Mutational analysis of a nanobody designed against a Flavobacterium collagen-like protein

The target was a collagen-like protein from Flavobacterium, possibly a single domain of it. The binding site consisted mostly of loops and mixed hydrophobic with charged side chains. All structures and binding effects described here were computed, and none was measured.

Target sequence: MKNRLLPLFVVLATFSARSQVGIGTKSPITSAQLEVTTTETDKYGGSNKGILIPRVKLTSTLIYSPIIGEKAESLLVFNVNTEGDVTPGYYFWLNNKWNRFAVSGEAGSGTGKDGLDGIPGVDGVPGTR

Starting nanobody: QVQLQESGGGLVQAGGSLRLSCTASGRTSSIGVVGWFRQAPGKDREFVAAITVRLGVTDNAGSVKGRFTISRDNAKNTVYLQMNSLKPEDTAVYYCAAELRRLSGSDPDFDYWGQGTQVTVSS

Folding the sequences together gives this model.
Amino acid sequence: MKNRLLPLFVVLATFSARSQVGIGTKSPITSAQLEVTTTETDKYGGSNKGILIPRVKLTSTLIYSPIIGEKAESLLVFNVNTEGDVTPGYYFWLNNKWNRFAVSGEAGSGTGKDGLDGIPGVDGVPGTR
Amino acid sequence: QVQLQESGGGLVQAGGSLRLSCTASGRTSSIGVVGWFRQAPGKDREFVAAITVRLGVTDNAGSVKGRFTISRDNAKNTVYLQMNSLKPEDTAVYYCAAELRRLSGSDPDFDYWGQGTQVTVSS
């Protein structure tokens, strides 16, 4: 006697694996592939956590190592090393080099001051500058 | 002031090998990185390989990885490019270039260039 097996109707659902990633939210904004926040806030209403970016030991802005694999424009790292022309900071790969995010007051982040001050003469009033 | 002189180019059959040399003169103690670039007719110059002078840390373009090896001999102020398993598409003028180290806060780049040496790979 043959065993009667009920046919299992497997519904082949084609789905697109088009998911945003939310960390700390179930409803990432539609323009973000990744949204990182918290449901917890500090007493001023802001998130109380951030993102750590991988820390690497770069040796030159012109050398992709220690990163392995295909060179990728926009690849973001945090350099912890002081060597050659690199110092600690955030770097991204663009135009075949590591580009550092400038911090205010660093050389090359703005124009230097002009050393020409005040006109000699009448503006010697005490108590004003 | 740095001057760079390439040598070792020539004609080679596909599958063959060549070793290019780049000898630096002048204020060589200021050099941080030495690189090799190449330019085929009608194409943009492209990166091939680079080495840090102090630490010997290397980087290669993906198209030459596993076939080309960059090295240095600091006593001779010379950087080498060993090119193995050569293909017709490796045919180009090869340039040596140098970057000065410690350009903090500036946009570092290769500032000094040699005149180039022709490499021709026949099929």
């Amino acid at each position: 006697m043959k065993n009667r097996l009920l046919p299992l109707f497997v519904v082949l659902a084609t789905f697109s694996a088009r998911s945003q990633v939310g960390i700390g939210t179930k409803s990432p904004i539609t323009s973000a592939q990744l949204e990182v926040t918290t449901t917890e806030t500090d007493k001023y209403g802001g998130s109380n956590k951030g993102i750590l970016i991988p820390r690497v030991k770069l040796t030159s802005t012109l050398i992709y190592s220690p990163i392995i694999g295909e060179k990728a424009e926009s690849l973001l790292v945090f350099n912890v090393n002081t060597e050659g022309d690199v110092t600690p900071g955030y770097y991204f790969w663009l135009n075949n080099k590591w580009n550092r995010f400038a911090v205010s007051g660093e050389a090359g982040s703005g124009t230097g001051k002009d050393g020409l001050d005040g006109i000699p003469g009448v503006d010697g009033v005490p108590g004003t500058r | 002031q740095v001057q760079l002189q390439e040598s070792g180019g020539g004609l080679v059959q596909a599958g063959g090998s060549l070793r290019l040399s780049c000898t630096a003169s002048g204020r060589t103690s200021s050099i941080g990185v030495v690189g090799w670039f190449r330019q085929a007719p009608g194409k943009d110059r492209e990166f091939v390989a680079a080495i840090t002078v102090r630490l010997g840390v290397t980087d290669n373009a993906g198209s030459v990885k596993g076939r080309f090896t960059i090295s240095r001999d600091n006593a001779k102020n010379t950087v080498y490019l060993q090119m193995n398993s050569l293909k017709p598409e490796d045919t180009a003028v090869y340039y040596c270039a140098a970057e000065l180290r410690r350009l903090s806060g500036s946009d570092p780049d290769f500032d000094y260039w040699g005149q180039g040496t022709q490499v021709t790979v026949s099929s």

Numbering runs sequentially along each chain, without an antibody scheme. Residues belong to the nanobody unless marked as the target's. Each variant was built on, and compared with, the best design so far, initially the starting nanobody.

1. The first variant combined Val57→Trp in CDR2 with Glu99→His, Gly105→Arg and Asp107→Trp in CDR3. Val57 had packed against target Thr59, Glu99 against target Leu62, and Asp107 had paired with target Lys97. Predicted binding was reduced. No reliable pose emerged, possibly because bulky side chains crowded the site while a salt bridge was removed.

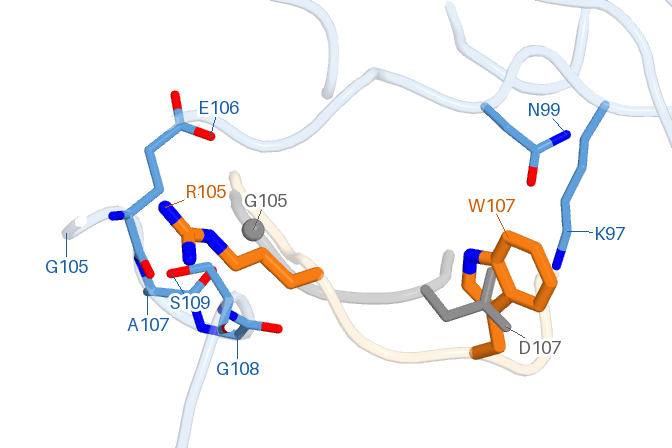
Asp107→Trp and Gly105→Arg superimposed near target Lys97 and Ala107, with old side chains gray, new ones orange and target residues blue. In every panel, a dashed line is a polar contact in that particular model; the discussion ignores those that don't recur across predictions.

2. Thr52→Ile, Leu55→Ile, Asp59→Val and Pro108→Ser altered residues resting on target Ile63, Glu83, Tyr64 and Asp85, respectively. Asp59 had also hydrogen-bonded to the target Tyr64 backbone and formed a salt bridge with target Lys71. The calculation disfavored this variant. Its placement was uncertain; valine's inability to make either polar interaction may have contributed.

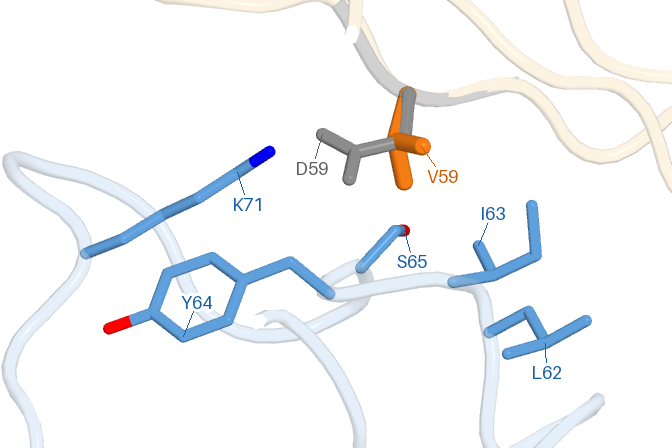
Asp59→Val superimposed near target Tyr64 and Lys71.

3. Thr52→Ala, Leu55→Phe, Thr58→Ser and Asp59→Met all lay in CDR2, whose original side chains met target Ile63, Tyr64, Lys71 and Glu83. Predicted affinity decreased, and the complex was poorly defined. Methionine could offer packing but no counter-charge for target Lys71, one plausible cost.

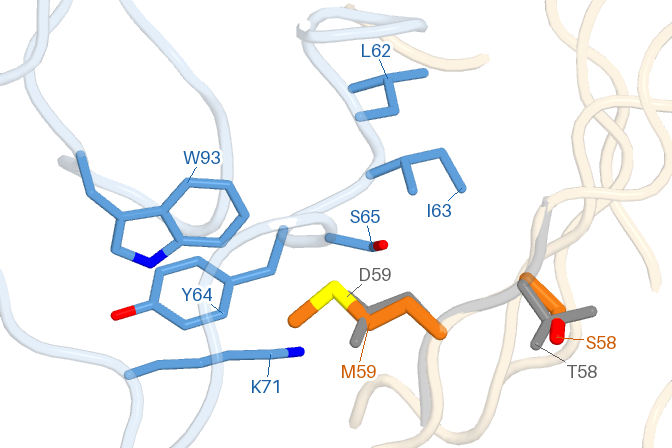
Asp59→Met and Thr58→Ser superimposed near target Ile63, Ser65 and Lys71.

4. Arg54→Asn and Asp59→Tyr replaced the salt-bridge partners of target Glu83 and Lys71. Predicted binding was reduced, with no dependable pose. Neutralizing both residues probably deprived CDR2 of its electrostatic anchors.

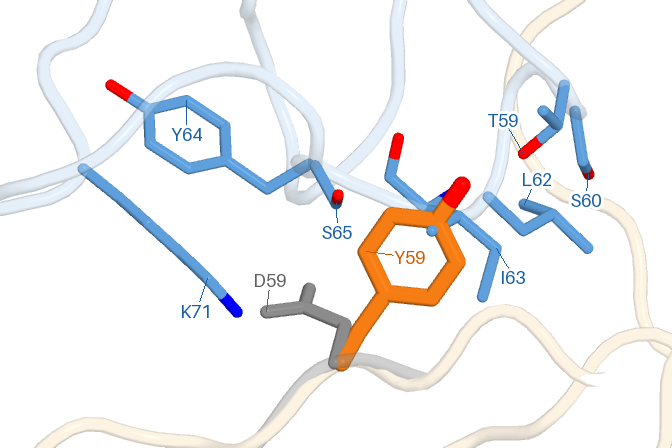
Asp59→Tyr superimposed near target Ile63, Tyr64 and Lys71.

5. Leu55→His, Asp107→Leu, Pro108→Glu and Phe110→Tyr changed residues contacting target Glu83, Lys97, Asp85 and Leu62, respectively. This combination was disfavored by the calculation and could not be placed reliably. Glu108 may have brought an unwelcome negative charge toward target Asp85.

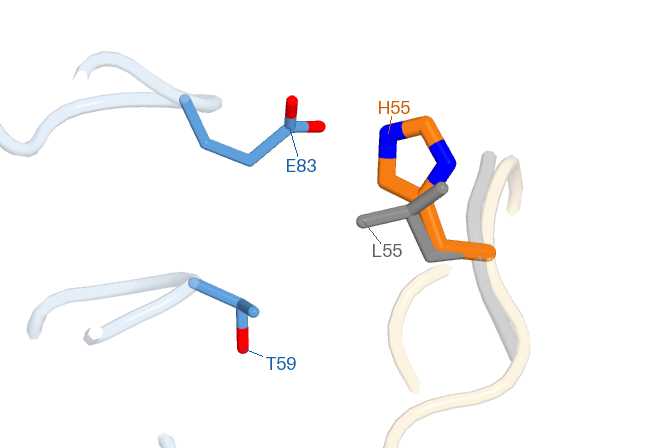
Leu55→His superimposed near target Thr59 and Glu83.

6. Arg54→Lys and Val57→Ile, at contacts with target Glu83 and Thr59, accompanied Arg101→Asp and Ser104→Gly in CDR3. Arg101 had grazed target Gly84, and Ser104 had no steady partner. Predicted affinity fell. The binding mode was unresolved, but charge reversal near target Glu83 and Asp85 was a possible cause.

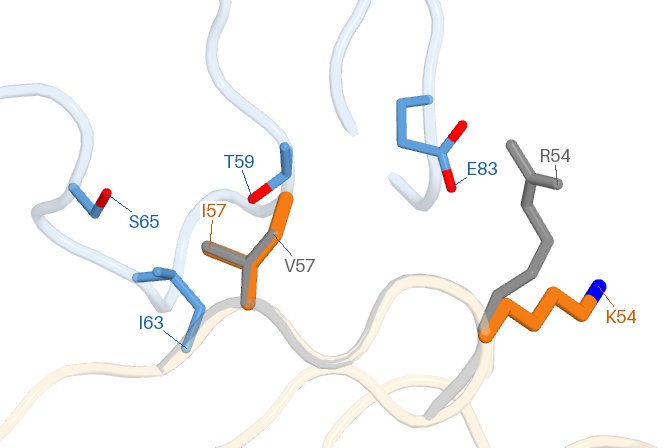
Val57→Ile and Arg54→Lys superimposed near target Thr59 and Glu83.

7. Arg54→His, Gly105→Tyr, Asp107→Tyr and Phe110→Trp placed rings where the old residues had met target Glu83, Ala107 (faintly), Lys97 and Leu62. The calculation disfavored the set and yielded no convincing pose. Added aromatic surface apparently could not replace two charge pairs.

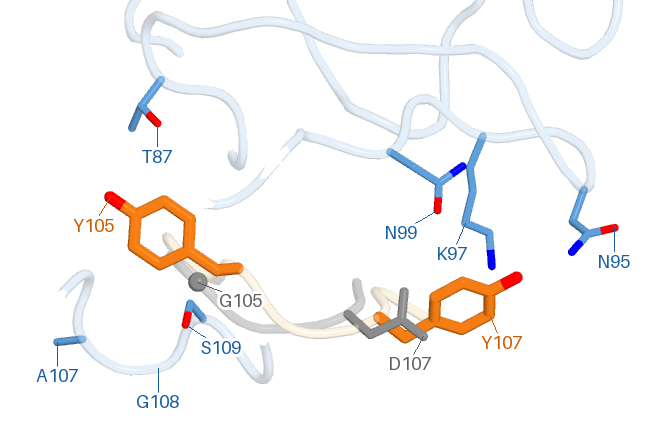
Gly105→Tyr and Asp107→Tyr near target Lys97 and Ala107.

8. Val33→Gln in CDR1 was combined with Asp59→Val, Gly105→Glu and Pro108→Met. Val33 had brushed target Ser60 and Ile63, Asp59 had paired with target Lys71, and the Pro108 backbone had bonded to target Lys97. Predicted binding was reduced. The nanobody's position was uncertain, and losing the Asp59 carboxylate was again a suspect.

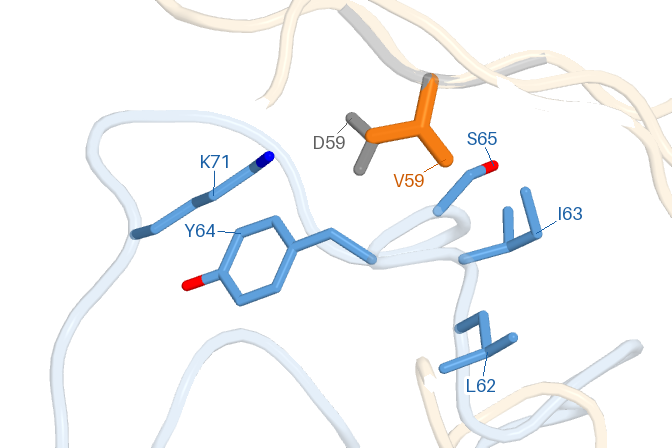
Asp59→Val superimposed near target Ile63, Tyr64 and Lys71.

9. Glu99→Phe and Leu100→Met changed adjacent CDR3 residues. Glu99 had packed on target Leu62, close to the like charge of target Asp85, while Leu100 had no steady contact. Predicted affinity increased greatly, and this became the best design so far. In a different pose, Phe99 packed against both target residues and Met100 lightly touched target Gly84 and Asp85. Exchanging a repelled carboxylate for a hydrophobic ring probably helped, although neither mutation was tested alone.

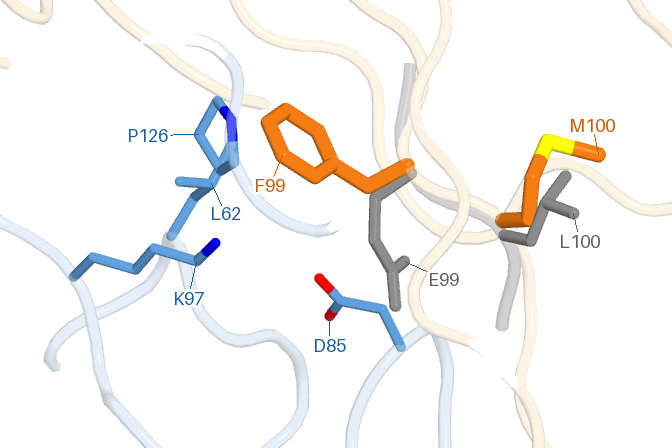
Glu99→Phe and Leu100→Met superimposed near target Leu62, Asp85 and Lys97.

10. The next variant carried Gly32→Ala, Phe99→Glu, Met100→Arg and Asp109→Glu. Phe99 had packed on target Leu62 and Asp85, Gly32 and Met100 had skimmed target Gly84, and Asp109 lacked a steady partner. Predicted binding was sharply reduced. No reliable complex remained, consistent with renewed repulsion between Glu99 and target Asp85.

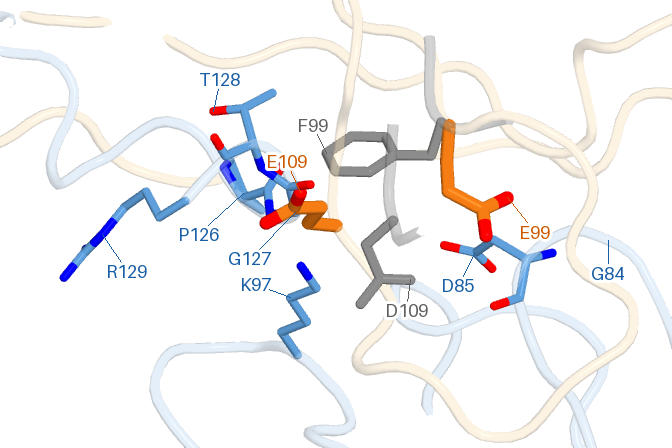
Phe99→Glu and Asp109→Glu superimposed near target Asp85 and Lys97.

11. Asp59→Ala, at the partner of target Lys71, was joined by Arg102→Tyr, Leu103→Pro and Gly105→Pro. The Arg102 and Gly105 backbones had hydrogen-bonded to target Gly84 and Thr87, with Leu103 grazing target Thr82. The calculation strongly disfavored this variant, leaving its pose undetermined. Besides the lost salt bridge, two prolines may have distorted CDR3, as proline restricts the backbone and lacks an amide hydrogen.

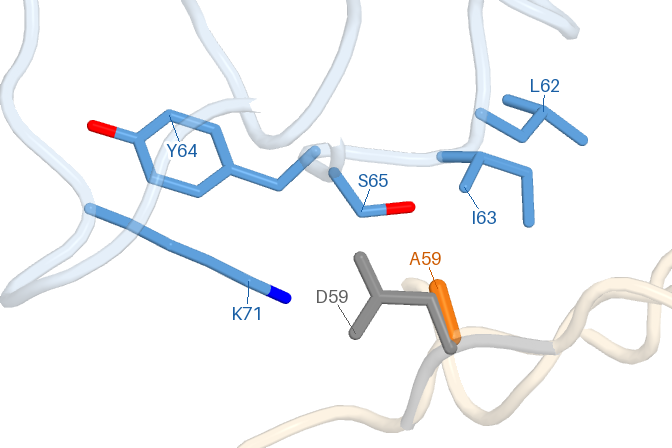
Asp59→Ala superimposed near target Tyr64 and Lys71.

12. Gly35→Asn, Thr58→Arg, Arg101→Pro and Leu103→Ile altered marginal contacts with target Leu62, Ile63, Gly84 and Thr87, respectively. Predicted affinity decreased steeply, and no trustworthy pose was found. Such light contacts did not explain the loss, though Pro101 might have strained the neighboring Arg102 backbone.

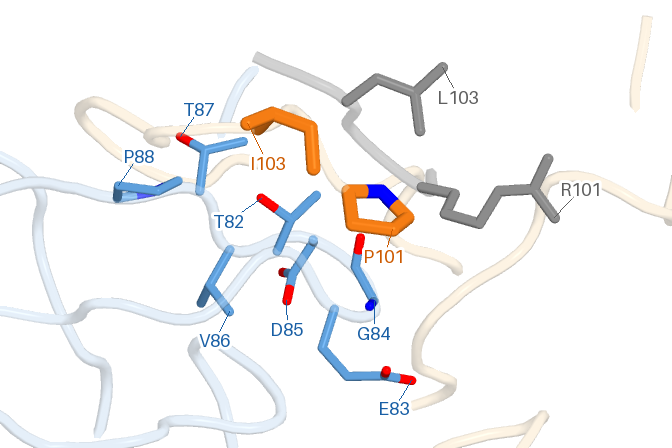
Leu103→Ile and Arg101→Pro superimposed near target Gly84 and Thr87.

13. Val33→Thr, Val57→Asp, Asp109→Pro and Asp111→Ser were introduced together. Val33 had packed on target Ser60 and Leu62, Val57 had brushed target Thr59, and neither aspartate had a steady contact. Predicted binding was reduced. Thr33 and Asp57 hydrogen-bonded to target Ser60 and Thr59, Pro109 packed on target Ala107, and framework Phe47 reached target Leu62. However, Thr33 no longer packed on that leucine, nor Phe99 on target Asp85. The new hydrogen bonds may not have repaid the cost of desolvating polar groups.

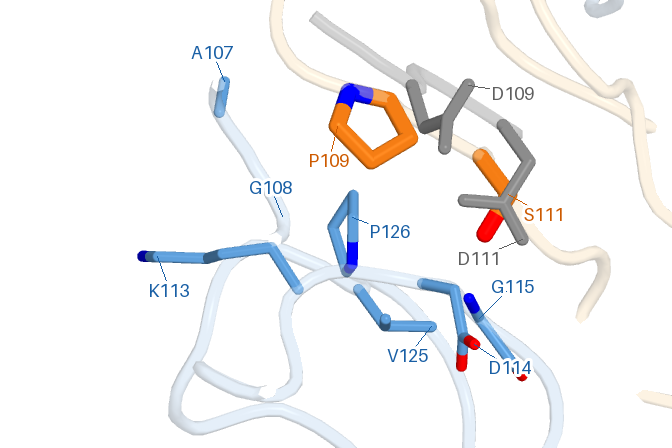
Asp111→Ser and Asp109→Pro near target Ala107 and Gly108.

14. Ala50→Thr and Leu55→Tyr enlarged residues packed on target Leu62 and Glu83, while Arg101→Lys and Arg102→Gln altered those beside target Gly84 and Asp85. The variant was heavily disfavored by the calculation and lacked a settled pose. Crowding at target Leu62 or losing Arg102's packing on target Asp85 could have been responsible.

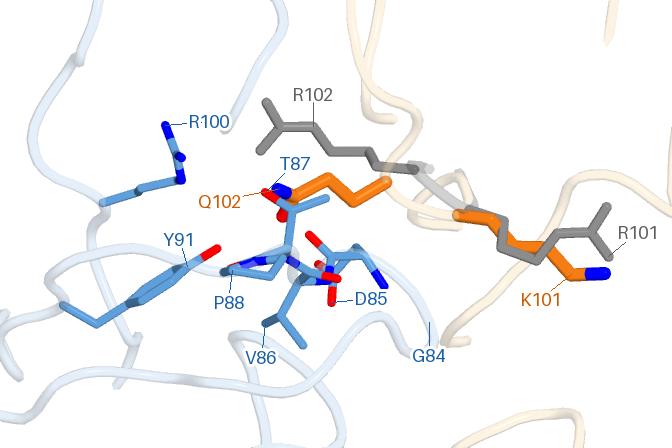
Arg102→Gln and Arg101→Lys superimposed near target Gly84 and Asp85.

15. Gly35→Tyr, Asp59→Tyr, Gly105→Asp and Asp109→Ser were examined next. Gly35 had grazed target Leu62, Asp59 had bonded to target Tyr64 and Lys71, Gly105 to target Thr87, and Asp109 had no steady partner. Predicted affinity decreased. In a different pose, Tyr35 hydrogen-bonded to target Ser60 and the Leu62 backbone, Tyr59 bonded to target Thr59, and Asp105 paired with target Arg100. These gains apparently did not offset the lost anchors.

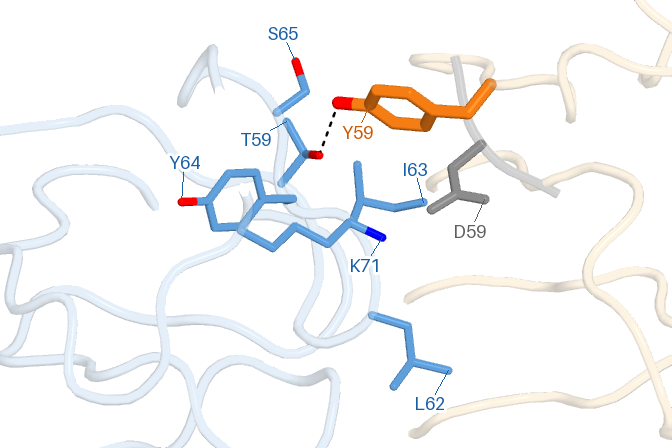
Asp59→Tyr near target Thr59, Ile63 and Lys71.

16. Thr52→His replaced a residue packed on target Ile63. It came with Met100→Lys and Leu103→His, at light contacts with target Asp85 and Thr87, and Asp111→Leu, which altered no steady contact. Predicted binding was greatly reduced, with no credible pose. Histidine may have fitted poorly against target Ile63, but its effect was not isolated.

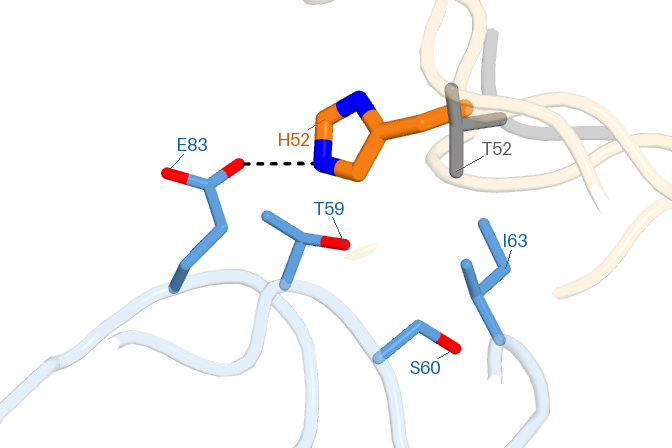
Thr52→His near target Ser60 and Ile63.

17. Leu55→His, Val57→Ser, Arg102→Tyr and Leu103→Arg changed two residues packed on target Glu83 and Asp85 (Leu55 and Arg102) and two peripheral ones. The calculation strongly disfavored the combination and could not position it reliably. Rigid rings may have suited this acidic loop less well than the original flexible side chains.

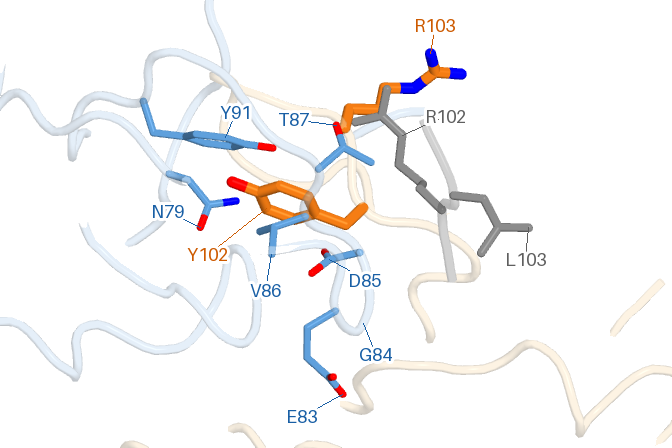
Arg102→Tyr and Leu103→Arg superimposed near target Asp85 and Thr87.

18. Gly32→Ala, at a faint contact with target Gly84, was combined with Ser106→Arg, Asp109→Glu and Phe110→Leu, at CDR3 positions then lacking steady partners. Predicted binding was improved, and all four mutations were retained. The pose shifted, with Ala32 packing on target Gly84 and Asp85 while Phe99 left the latter. Arg106 hydrogen-bonded to the target Gly105 backbone, and the nanobody's Gly105 made a backbone hydrogen bond with target Ala107. These additions probably extended the interface. Ala32 and Glu109 had also appeared in variant 10, suggesting that its loss arose at position 99 or 100.

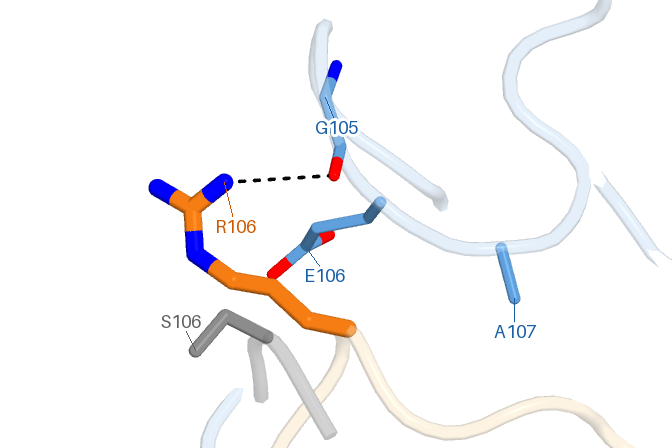
Ser106→Arg near target Gly105, Glu106 and Ala107.

Variant 18, which carried the mutations of variant 9 forward, was the best design overall. Its interface was modelled with confidence, and its predicted binding far exceeded that of the starting nanobody.

Final sequence: QVQLQESGGGLVQAGGSLRLSCTASGRTSSIAVVGWFRQAPGKDREFVAAITVRLGVTDNAGSVKGRFTISRDNAKNTVYLQMNSLKPEDTAVYYCAAFMRRLSGRDPELDYWGQGTQVTVSS

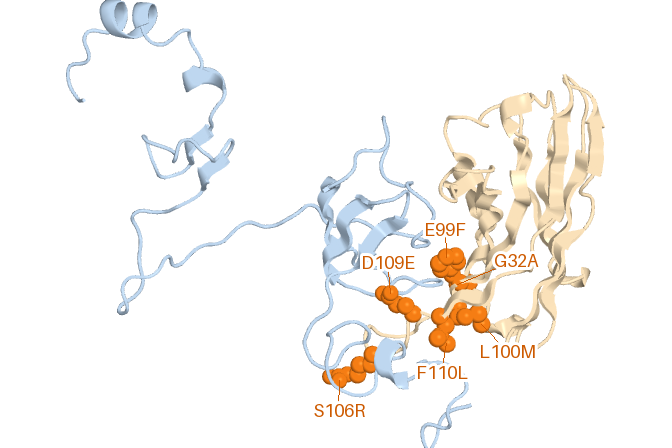
The final complex, with the target pale blue, the nanobody pale orange and side chains differing from the start as orange spheres.

Overall, the predictions favored hydrophobic packing around target Leu62, supplied by Phe99 together with Val33, Phe37 and Ala50, with Thr52 against target Ile63. They favored complementary charges alongside: Arg54 for target Glu83, and Asp59 for target Lys71 and the Tyr64 backbone. Every variant replacing either was disfavored, though always with other mutations present. Small Ala32 and flexible Leu55 and Arg102 suited the target's Glu83–Asp85 loop, while Gly105 and Arg106 supplied hydrogen bonds to its Gly105–Ala107 backbone. The calculations argued against an acidic residue at position 99, prolines within positions 101–105, and trading established anchors for bulk or additional polar contacts.